# Antibody Fv variants against a HEPN domain-containing protein

The target is a HEPN domain-containing protein from Enterobacterales.

Target sequence: MSIKGKDFVSAAKSCLDSGTESGLRSAISRAYYAFYHETCGILTHCPPTTHDGVVEYLTKDARRKNEPFEFIALVQLGAVLKQQKMQRKRADYKLDETISASEAITSIAVVERMLAKIEEMKAKAA

Starting Fv (heavy chain H:, light chain L:, each numbered sequentially): VH: QVQLVQSGAEVKKPGASVKVSCKASGYTFTVGIIEWVRQAPRQGLEWMGEIFPDNGRTRLNQKFKDRVTMTRDTSTSTVYMELSSLRSEDTAVYYCARYYSYLAFDYWGQGTLVTVSS VL: DIVMTQTPLSLSVTPGQPASISCRSSQSLEVFGIDTTLYWYLHKPGQPPQLLIYEVSKRASGVPDRFSGSGSGTDFTLKISRVEAEDVGVYYCMQTLGNPYTFGGGTKVEIK

Backbone model:
Amino acid sequence: MSIKGKDFVSAAKSCLDSGTESGLRSAISRAYYAFYHETCGILTHCPPTTHDGVVEYLTKDARRKNEPFEFIALVQLGAVLKQQKMQRKRADYKLDETISASEAITSIAVVERMLAKIEEMKAKAA
Amino acid sequence: QVQLVQSGAEVKKPGASVKVSCKASGYTFTVGIIEWVRQAPRQGLEWMGEIFPDNGRTRLNQKFKDRVTMTRDTSTSTVYMELSSLRSEDTAVYYCARYYSYLAFDYWGQGTLVTVSS
Amino acid sequence: DIVMTQTPLSLSVTPGQPASISCRSSQSLEVFGIDTTLYWYLHKPGQPPQLLIYEVSKRASGVPDRFSGSGSGTDFTLKISRVEAEDVGVYYCMQTLGNPYTFGGGTKVEIK
Repeated sequence: MSIKGKDFVSAAKSCLDSGTESGLRSAISRAYYAFYHETCGILTHCPPTTHDGVVEYLTKDARRKNEPFEFIALVQLGAVLKQQKMQRKRADYKLDETISASEAITSIAVVERMLAKIEEMKAKAA
Repeated sequence: QVQLVQSGAEVKKPGASVKVSCKASGYTFTVGIIEWVRQAPRQGLEWMGEIFPDNGRTRLNQKFKDRVTMTRDTSTSTVYMELSSLRSEDTAVYYCARYYSYLAFDYWGQGTLVTVSS
Repeated sequence: DIVMTQTPLSLSVTPGQPASISCRSSQSLEVFGIDTTLYWYLHKPGQPPQLLIYEVSKRASGVPDRFSGSGSGTDFTLKISRVEAEDVGVYYCMQTLGNPYTFGGGTKVEIK
């Protein structure tokens, strides 16, 4: 394994520190992918799927009960992932909208909280 | 050492325009967002808007959207804020400040007094 | 607009005594359990504003540890454990969650 999903948080922070709008957009995008990859990395029963499919798996799919994690924890991951995915789509594709520094800062902070939650879930399941 | 130096005080008549400059030094000009904040006499601070020096894009407080223009000159590391159709209630000290990373407004200019009187 | 309401409007403090300043926002600044968009500034006479506290509770570089910030959601507090003569000025909270960014009305701190 060359890098881990959580390594993208450092990249997100470097992008934030560029002080440019493109840097802010890149920070949101890198923070999302840190969370996406770390989330996918703890799932052992999710079939191959899209980003929306991972959100649906976490919140709706009966197979998620085979994961060694509490149901409410999986639903929370799915809810936050969905919101962060929407912000990533805005950052990556809505070029006519302006992105603020506080939006990028908040996205990074939310993702860091959720990465800590993922570590707590893994420790509890061990 | 980061420094933001603003142009001098101005006296204007109602209906005129004013253009305040803010020259940045001590850091890479395109790193950081430049904010504009004003303070009317005996009043608090009011955010007017911001400009990204790298591409010139702005976000403006809707209150000022029709009267404020923000520009920058990367060759002189200078940002400009122009307020048009001045009224007596626009009398204030106008500040520029740098928004950088997690610190928000970490460095401020010295302020520029604009007086609007008939 | 997110309205920031500070209390008290002014505060007259004996040197060495504590001071406490409240800032309340008209809507929660919390995003998924996190508050990062609340700041405190000090505007000393004859100087531009200076950053004291960022992300609710983090002191900016060079800010003495007698300054502390706390709070969450809609209620935030700046405390000065022992007020000194150099602490005189007007204190402002600011939020950056919404557009426009907004400041509280200010709290003037004086020495009596």

All structures and binding outcomes here are computed predictions, and none comes from an experiment.

## 1. H:G32S/S101T

With H:G32S/S101T, the binder is predicted to bind worse than the starting Fv, which remains the reference. H:Gly32 grazes target Ser18 and Gly19, and H:Ser101 hydrogen-bonds to target Asp17. The candidate docks differently: H:Ser32 has no stable partner, and H:Thr101 meets target Asp61 and Ala62. Neither mutation can be blamed individually.

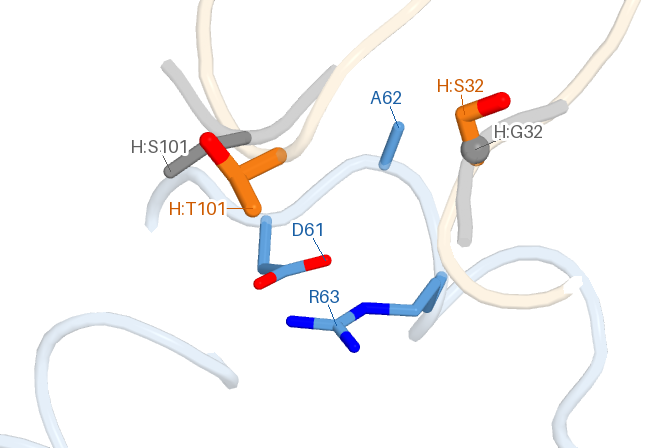
H:G32S/S101T near target Asp61, Ala62 and Arg63, with the old binder overlaid on the new pose (old side chains gray, new orange, target blue). The close-ups each come from a single predicted structure, whose polar contacts are dashed; only those that persist from model to model count as bonds in the text.

## 2. L:I34W/E55Q

Should L:I34W/E55Q be made, predicted recognition deteriorates sharply. In the reference, L:Ile34 rests against helical target residues Ala109, Val110 and Arg113, while L:Glu55 skims target Ile105. The candidate cannot be placed reliably. Tryptophan may crowd the helix, but its effect is inseparable from that of removing the charge.

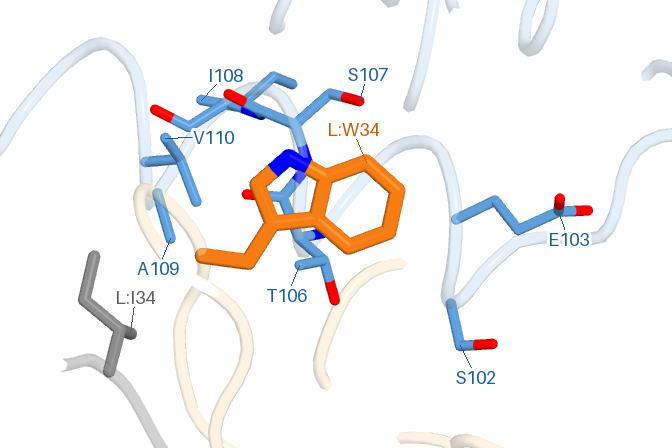
L:I34W overlaid on the reference pose, near target Thr106, Ala109 and Val110.

## 3. L:I34V

The L:I34V mutant is classed as strongly affinity-reducing in the prediction. Valine trims just one carbon from the side chain facing target Ala109, Val110 and Arg113, yet no dependable binding mode emerges. There are thus no new contacts to explain so large a drop, and the reference stands.

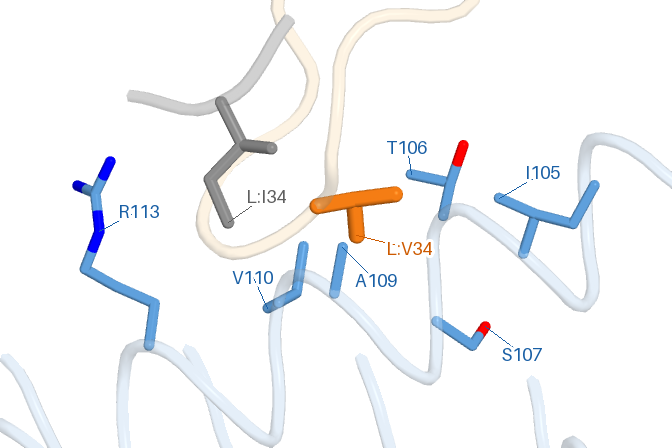
L:I34V overlaid on the reference pose, beside target Ala109, Val110 and Arg113.

## 4. H:Y102V

As for H:Y102V, the modelled binder ends up binding worse. The tyrosine lies against target Leu16 and Ile105, which valine hardly reaches. New hydrogen bonds elsewhere, from H:Arg57 to the target Asp96 backbone and from the L:Phe32 backbone to target Arg113, do not compensate. This hydrophobic patch probably needs a larger side chain, and tyrosine stays.

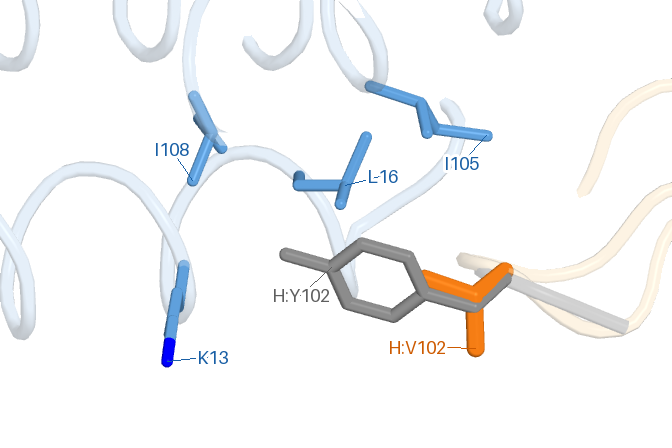
H:Y102V with target Lys13, Leu16, Ile105 and Ile108.

## 5. L:I34V/T36H

Make L:I34V/T36H, and recognition is expected to improve. L:Val34 keeps the isoleucine's target partners. Where L:Thr36 only brushes target Ile105, Thr106 and Ala109, histidine sits against them and hydrogen-bonds to Thr106. H:Tyr100 also gains a hydrogen bond to the target Asp17 backbone, and L:Val31 reaches target Val110.

Since L:I34V alone fares badly, the histidine makes the difference in this background, perhaps by anchoring the loop to the helix. Whether valine helps alongside it is unknown. Both mutations enter the new reference.

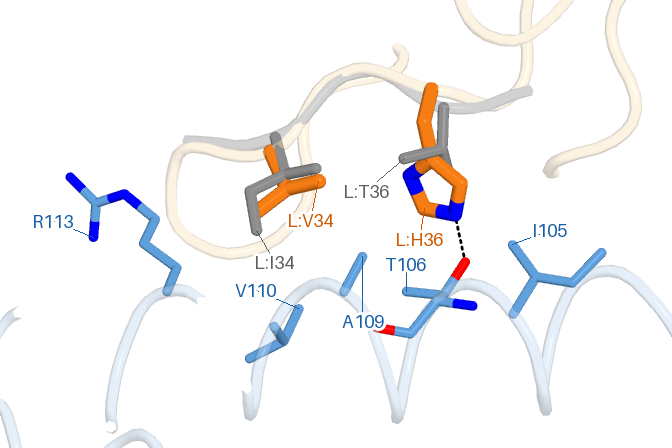
L:I34V/T36H with target Ile105, Thr106, Ala109, Val110 and Arg113.

## 6. H:V31S

H:V31S is predicted to be affinity-enhancing. Valine makes only glancing contact with target Asp17, Ser18 and Gly19, whereas serine hydrogen-bonds to the Ser18 backbone. A polar side chain plausibly suits this helix end, where backbone groups are available as partners. The mutation is carried forward.

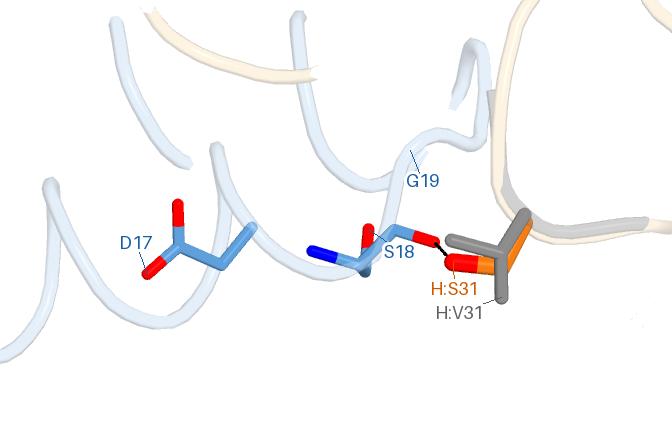
H:V31S beside target Asp17, Ser18 and Gly19.

## 7. H:R57Y

With H:R57Y, computed binding ends up weaker, so arginine stays. It forms a salt bridge with target Glu21 and hydrogen-bonds to the backbone of target Asp96 and Glu97, though it lies near the like charge of target Arg25. Tyrosine retains only a faint contact with Glu21. A bulky, rigid ring may fit poorly in this polar spot while replacing none of those bonds.

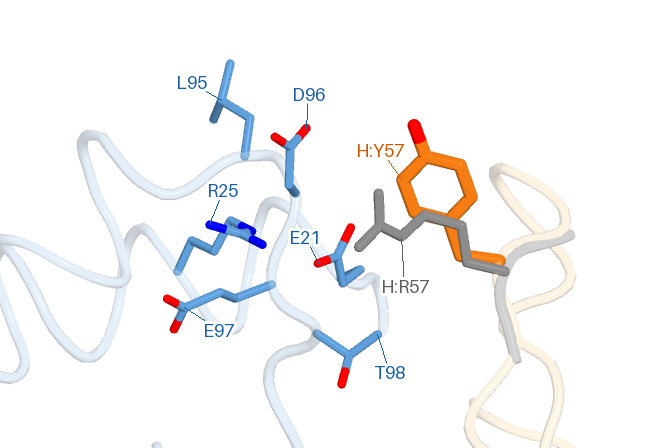
H:R57Y with target Glu21, Arg25 and Leu95 through Thr98.

## 8. H:Y99W

Should H:Y99W be made, modelled recognition improves. Tryptophan preserves the tyrosine's contacts with target Ala101 and Ile105 and adds Ser102. Its broader ring probably covers more of the helix, where small target side chains leave room. This candidate becomes the reference.

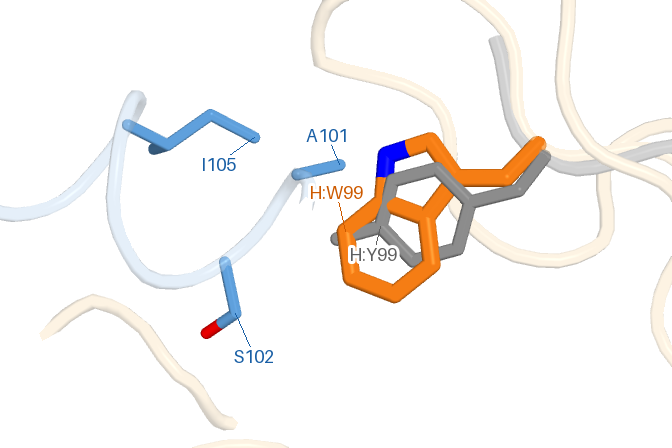
H:Y99W against target Ala101, Ser102 and Ile105.

## 9. H:S31Q/L:V31I

The prediction classes H:S31Q/L:V31I as affinity-neutral. Glutamine leans on target Ser18 without serine's hydrogen bond, suggesting that this particular bond is dispensable. L:Ile31, although larger than valine, meets target Thr106 and Val110 more loosely, and L:His36 loses its bond to the Thr106 backbone. Neither mutation is kept.

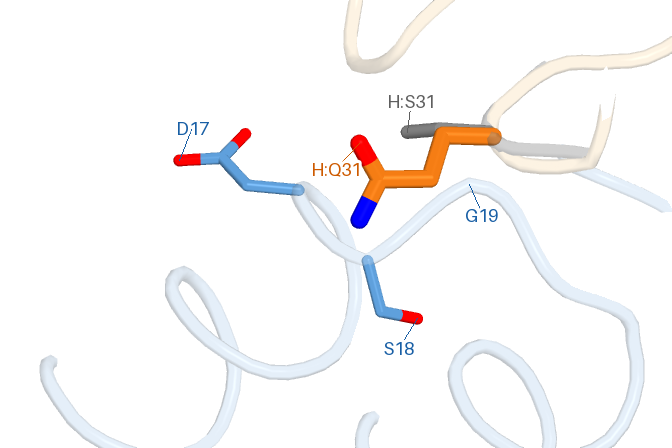
H:S31Q near target Asp17, Ser18 and Gly19.

## 10. H:Y102F

As for H:Y102F, the binder is expected to bind about as well as before. Phenylalanine still covers target Leu16 and Ile105 and adds Lys13, while L:His36 loses its bond to the target Thr106 backbone. Taken with the valine result, this suggests that the ring matters more than the hydroxyl. The reference keeps tyrosine.

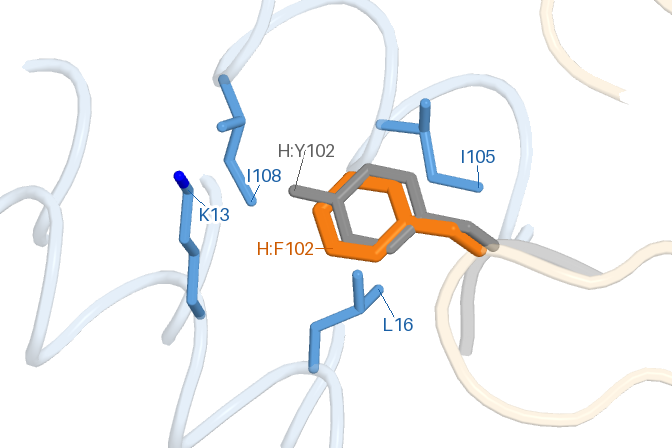
H:Y102F with target Lys13, Leu16, Ile105 and Ile108.

## 11. H:F52R/R57N

If H:F52R/R57N is introduced, predicted recognition is essentially unaltered. H:Phe52 contacts target Thr20, Glu21, Leu24 and Thr98. Arginine there covers less, but takes over the Glu21 salt bridge and hydrogen-bonds to the target Ile99 backbone. H:Asn57 gives up the target's Leu95 to Thr98 loop and hydrogen-bonds to Glu21, whose backbone also gains a bond from H:Asp54. Gains may offset losses, and the reference is unchanged.

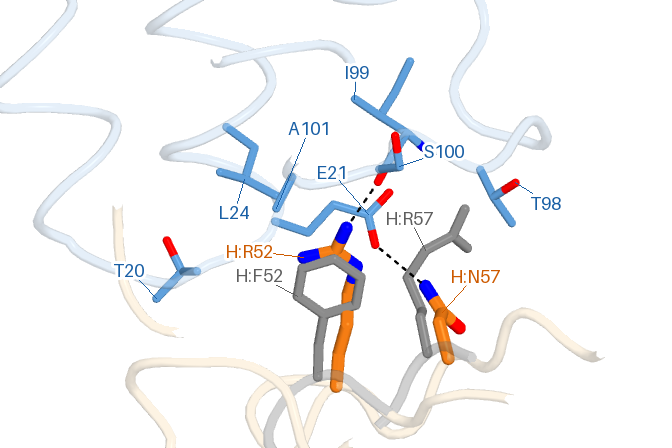
H:F52R/R57N near target Thr20, Glu21, Leu24, Thr98 and Ile99.

## 12. L:T96S

L:T96S is computed to be affinity-neutral and is not adopted. Both threonine and serine hydrogen-bond to target Ser102 through backbone and side chain, so threonine's methyl group appears to add little.

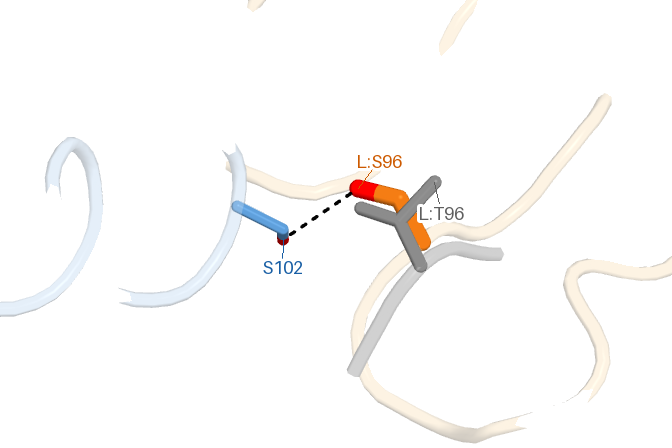
L:T96S beside target Ser102.

## 13. H:D54T

With H:D54T, modelled binding ends up much the same. Either side chain rests against target Thr20, a contact that seemingly needs no negative charge. Aspartate remains in the reference.

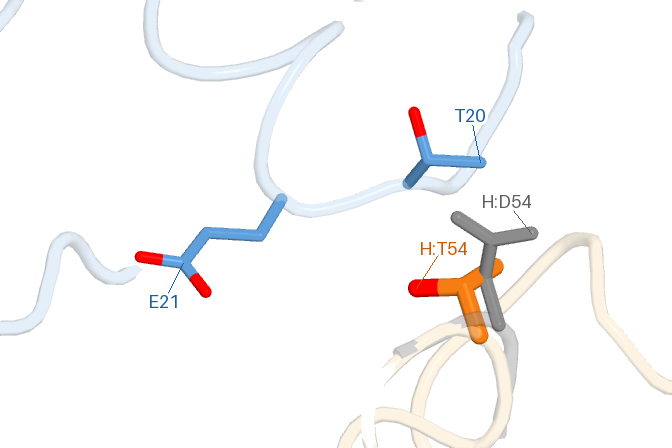
H:D54T with target Thr20 and Glu21.

## 14. H:I33L/R57G

Should H:I33L/R57G be made, recognition is predicted to hold about steady. H:Ile33 lightly touches target Leu24 and Ala101, and leucine is similarly marginal at Gly19 and Ala101. Glycine abandons the arginine's salt bridge and loop hydrogen bonds, and L:His36 loses its bond to the target Thr106 backbone. The contacts do not explain this tolerance well, although relieving repulsion from target Arg25 might contribute. The reference stands.

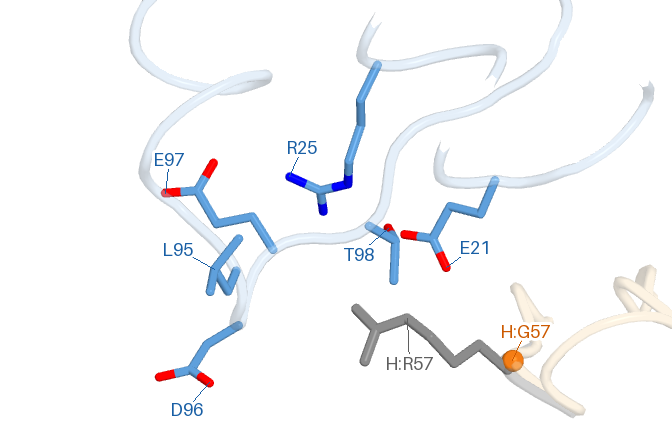
H:R57G with target Glu21, Arg25 and Leu95 through Thr98.

## 15. L:F32H

The L:F32H mutant comes out affinity-neutral in the prediction. Histidine lies against target Val80, Gln83 and Val110 as phenylalanine does, so a more polar ring apparently serves too. Phenylalanine is retained.

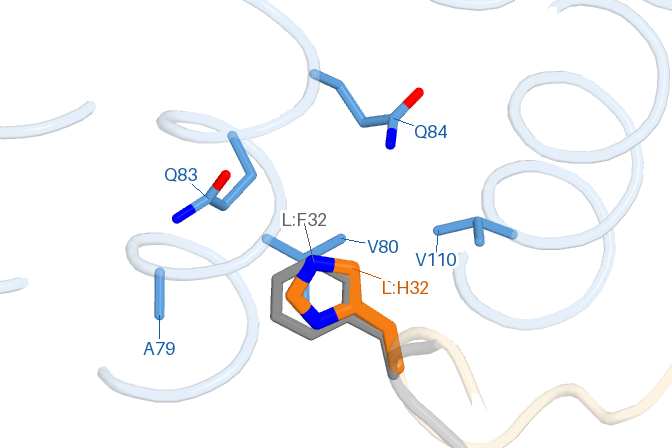
L:F32H near target Val80, Gln83 and Val110.

## 16. H:Y100F/L:H36N

As for H:Y100F/L:H36N, expected binding stays about level. H:Phe100 still touches target Asp17 but lacks tyrosine's hydrogen bond to its backbone. L:Asn36 loses histidine's contact with target Ile105 and its bond to the Thr106 backbone, yet still hydrogen-bonds to the Thr106 side chain, which may be enough. Neither mutation is carried forward.

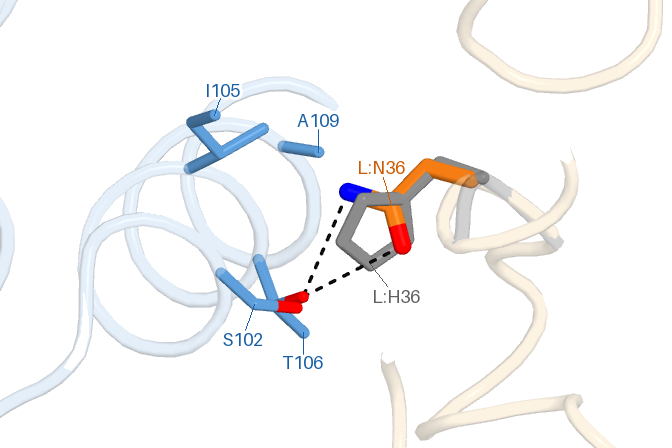
L:H36N with target Ser102, Ile105, Thr106 and Ala109.

## The best design and what the predictions favor

Candidate 8, carrying H:V31S/Y99W and L:I34V/T36H, is the best overall. Its interface is confidently modelled, and it is predicted to bind far better than the start.

Final sequence: VH: QVQLVQSGAEVKKPGASVKVSCKASGYTFTSGIIEWVRQAPRQGLEWMGEIFPDNGRTRLNQKFKDRVTMTRDTSTSTVYMELSSLRSEDTAVYYCARWYSYLAFDYWGQGTLVTVSS VL: DIVMTQTPLSLSVTPGQPASISCRSSQSLEVFGVDHTLYWYLHKPGQPPQLLIYEVSKRASGVPDRFSGSGSGTDFTLKISRVEAEDVGVYYCMQTLGNPYTFGGGTKVEIK

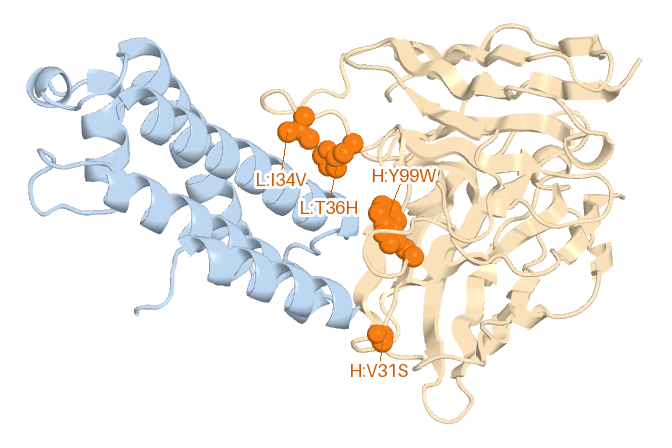
The final complex, with the target pale blue, the binder pale orange and side chains that differ from the start as orange spheres.

Along the target helix from Ala101 to Arg113, the predictions favor broad rings backed by hydrogen bonds. That means tryptophan at H:99, tyrosine or phenylalanine at H:102 over target Leu16 and Ile105, and a polar residue at L:36 that reaches target Thr106, such as histidine or apparently asparagine. Either tested ring serves at L:32, as does serine or threonine at L:96.

Near target Asp17 and Ser18, they favor a polar residue at H:31, with H:Tyr100 and H:Ser101 supplying further hydrogen bonds. H:52, H:54 and H:57 cover the area around target Glu21 and accept more varied chemistry, and even the salt bridge seems optional.

The predictions argue against valine at H:102, tyrosine at H:57, the pairs H:G32S/S101T and L:I34W/E55Q, and shortening L:Ile34 to valine while L:36 is still threonine.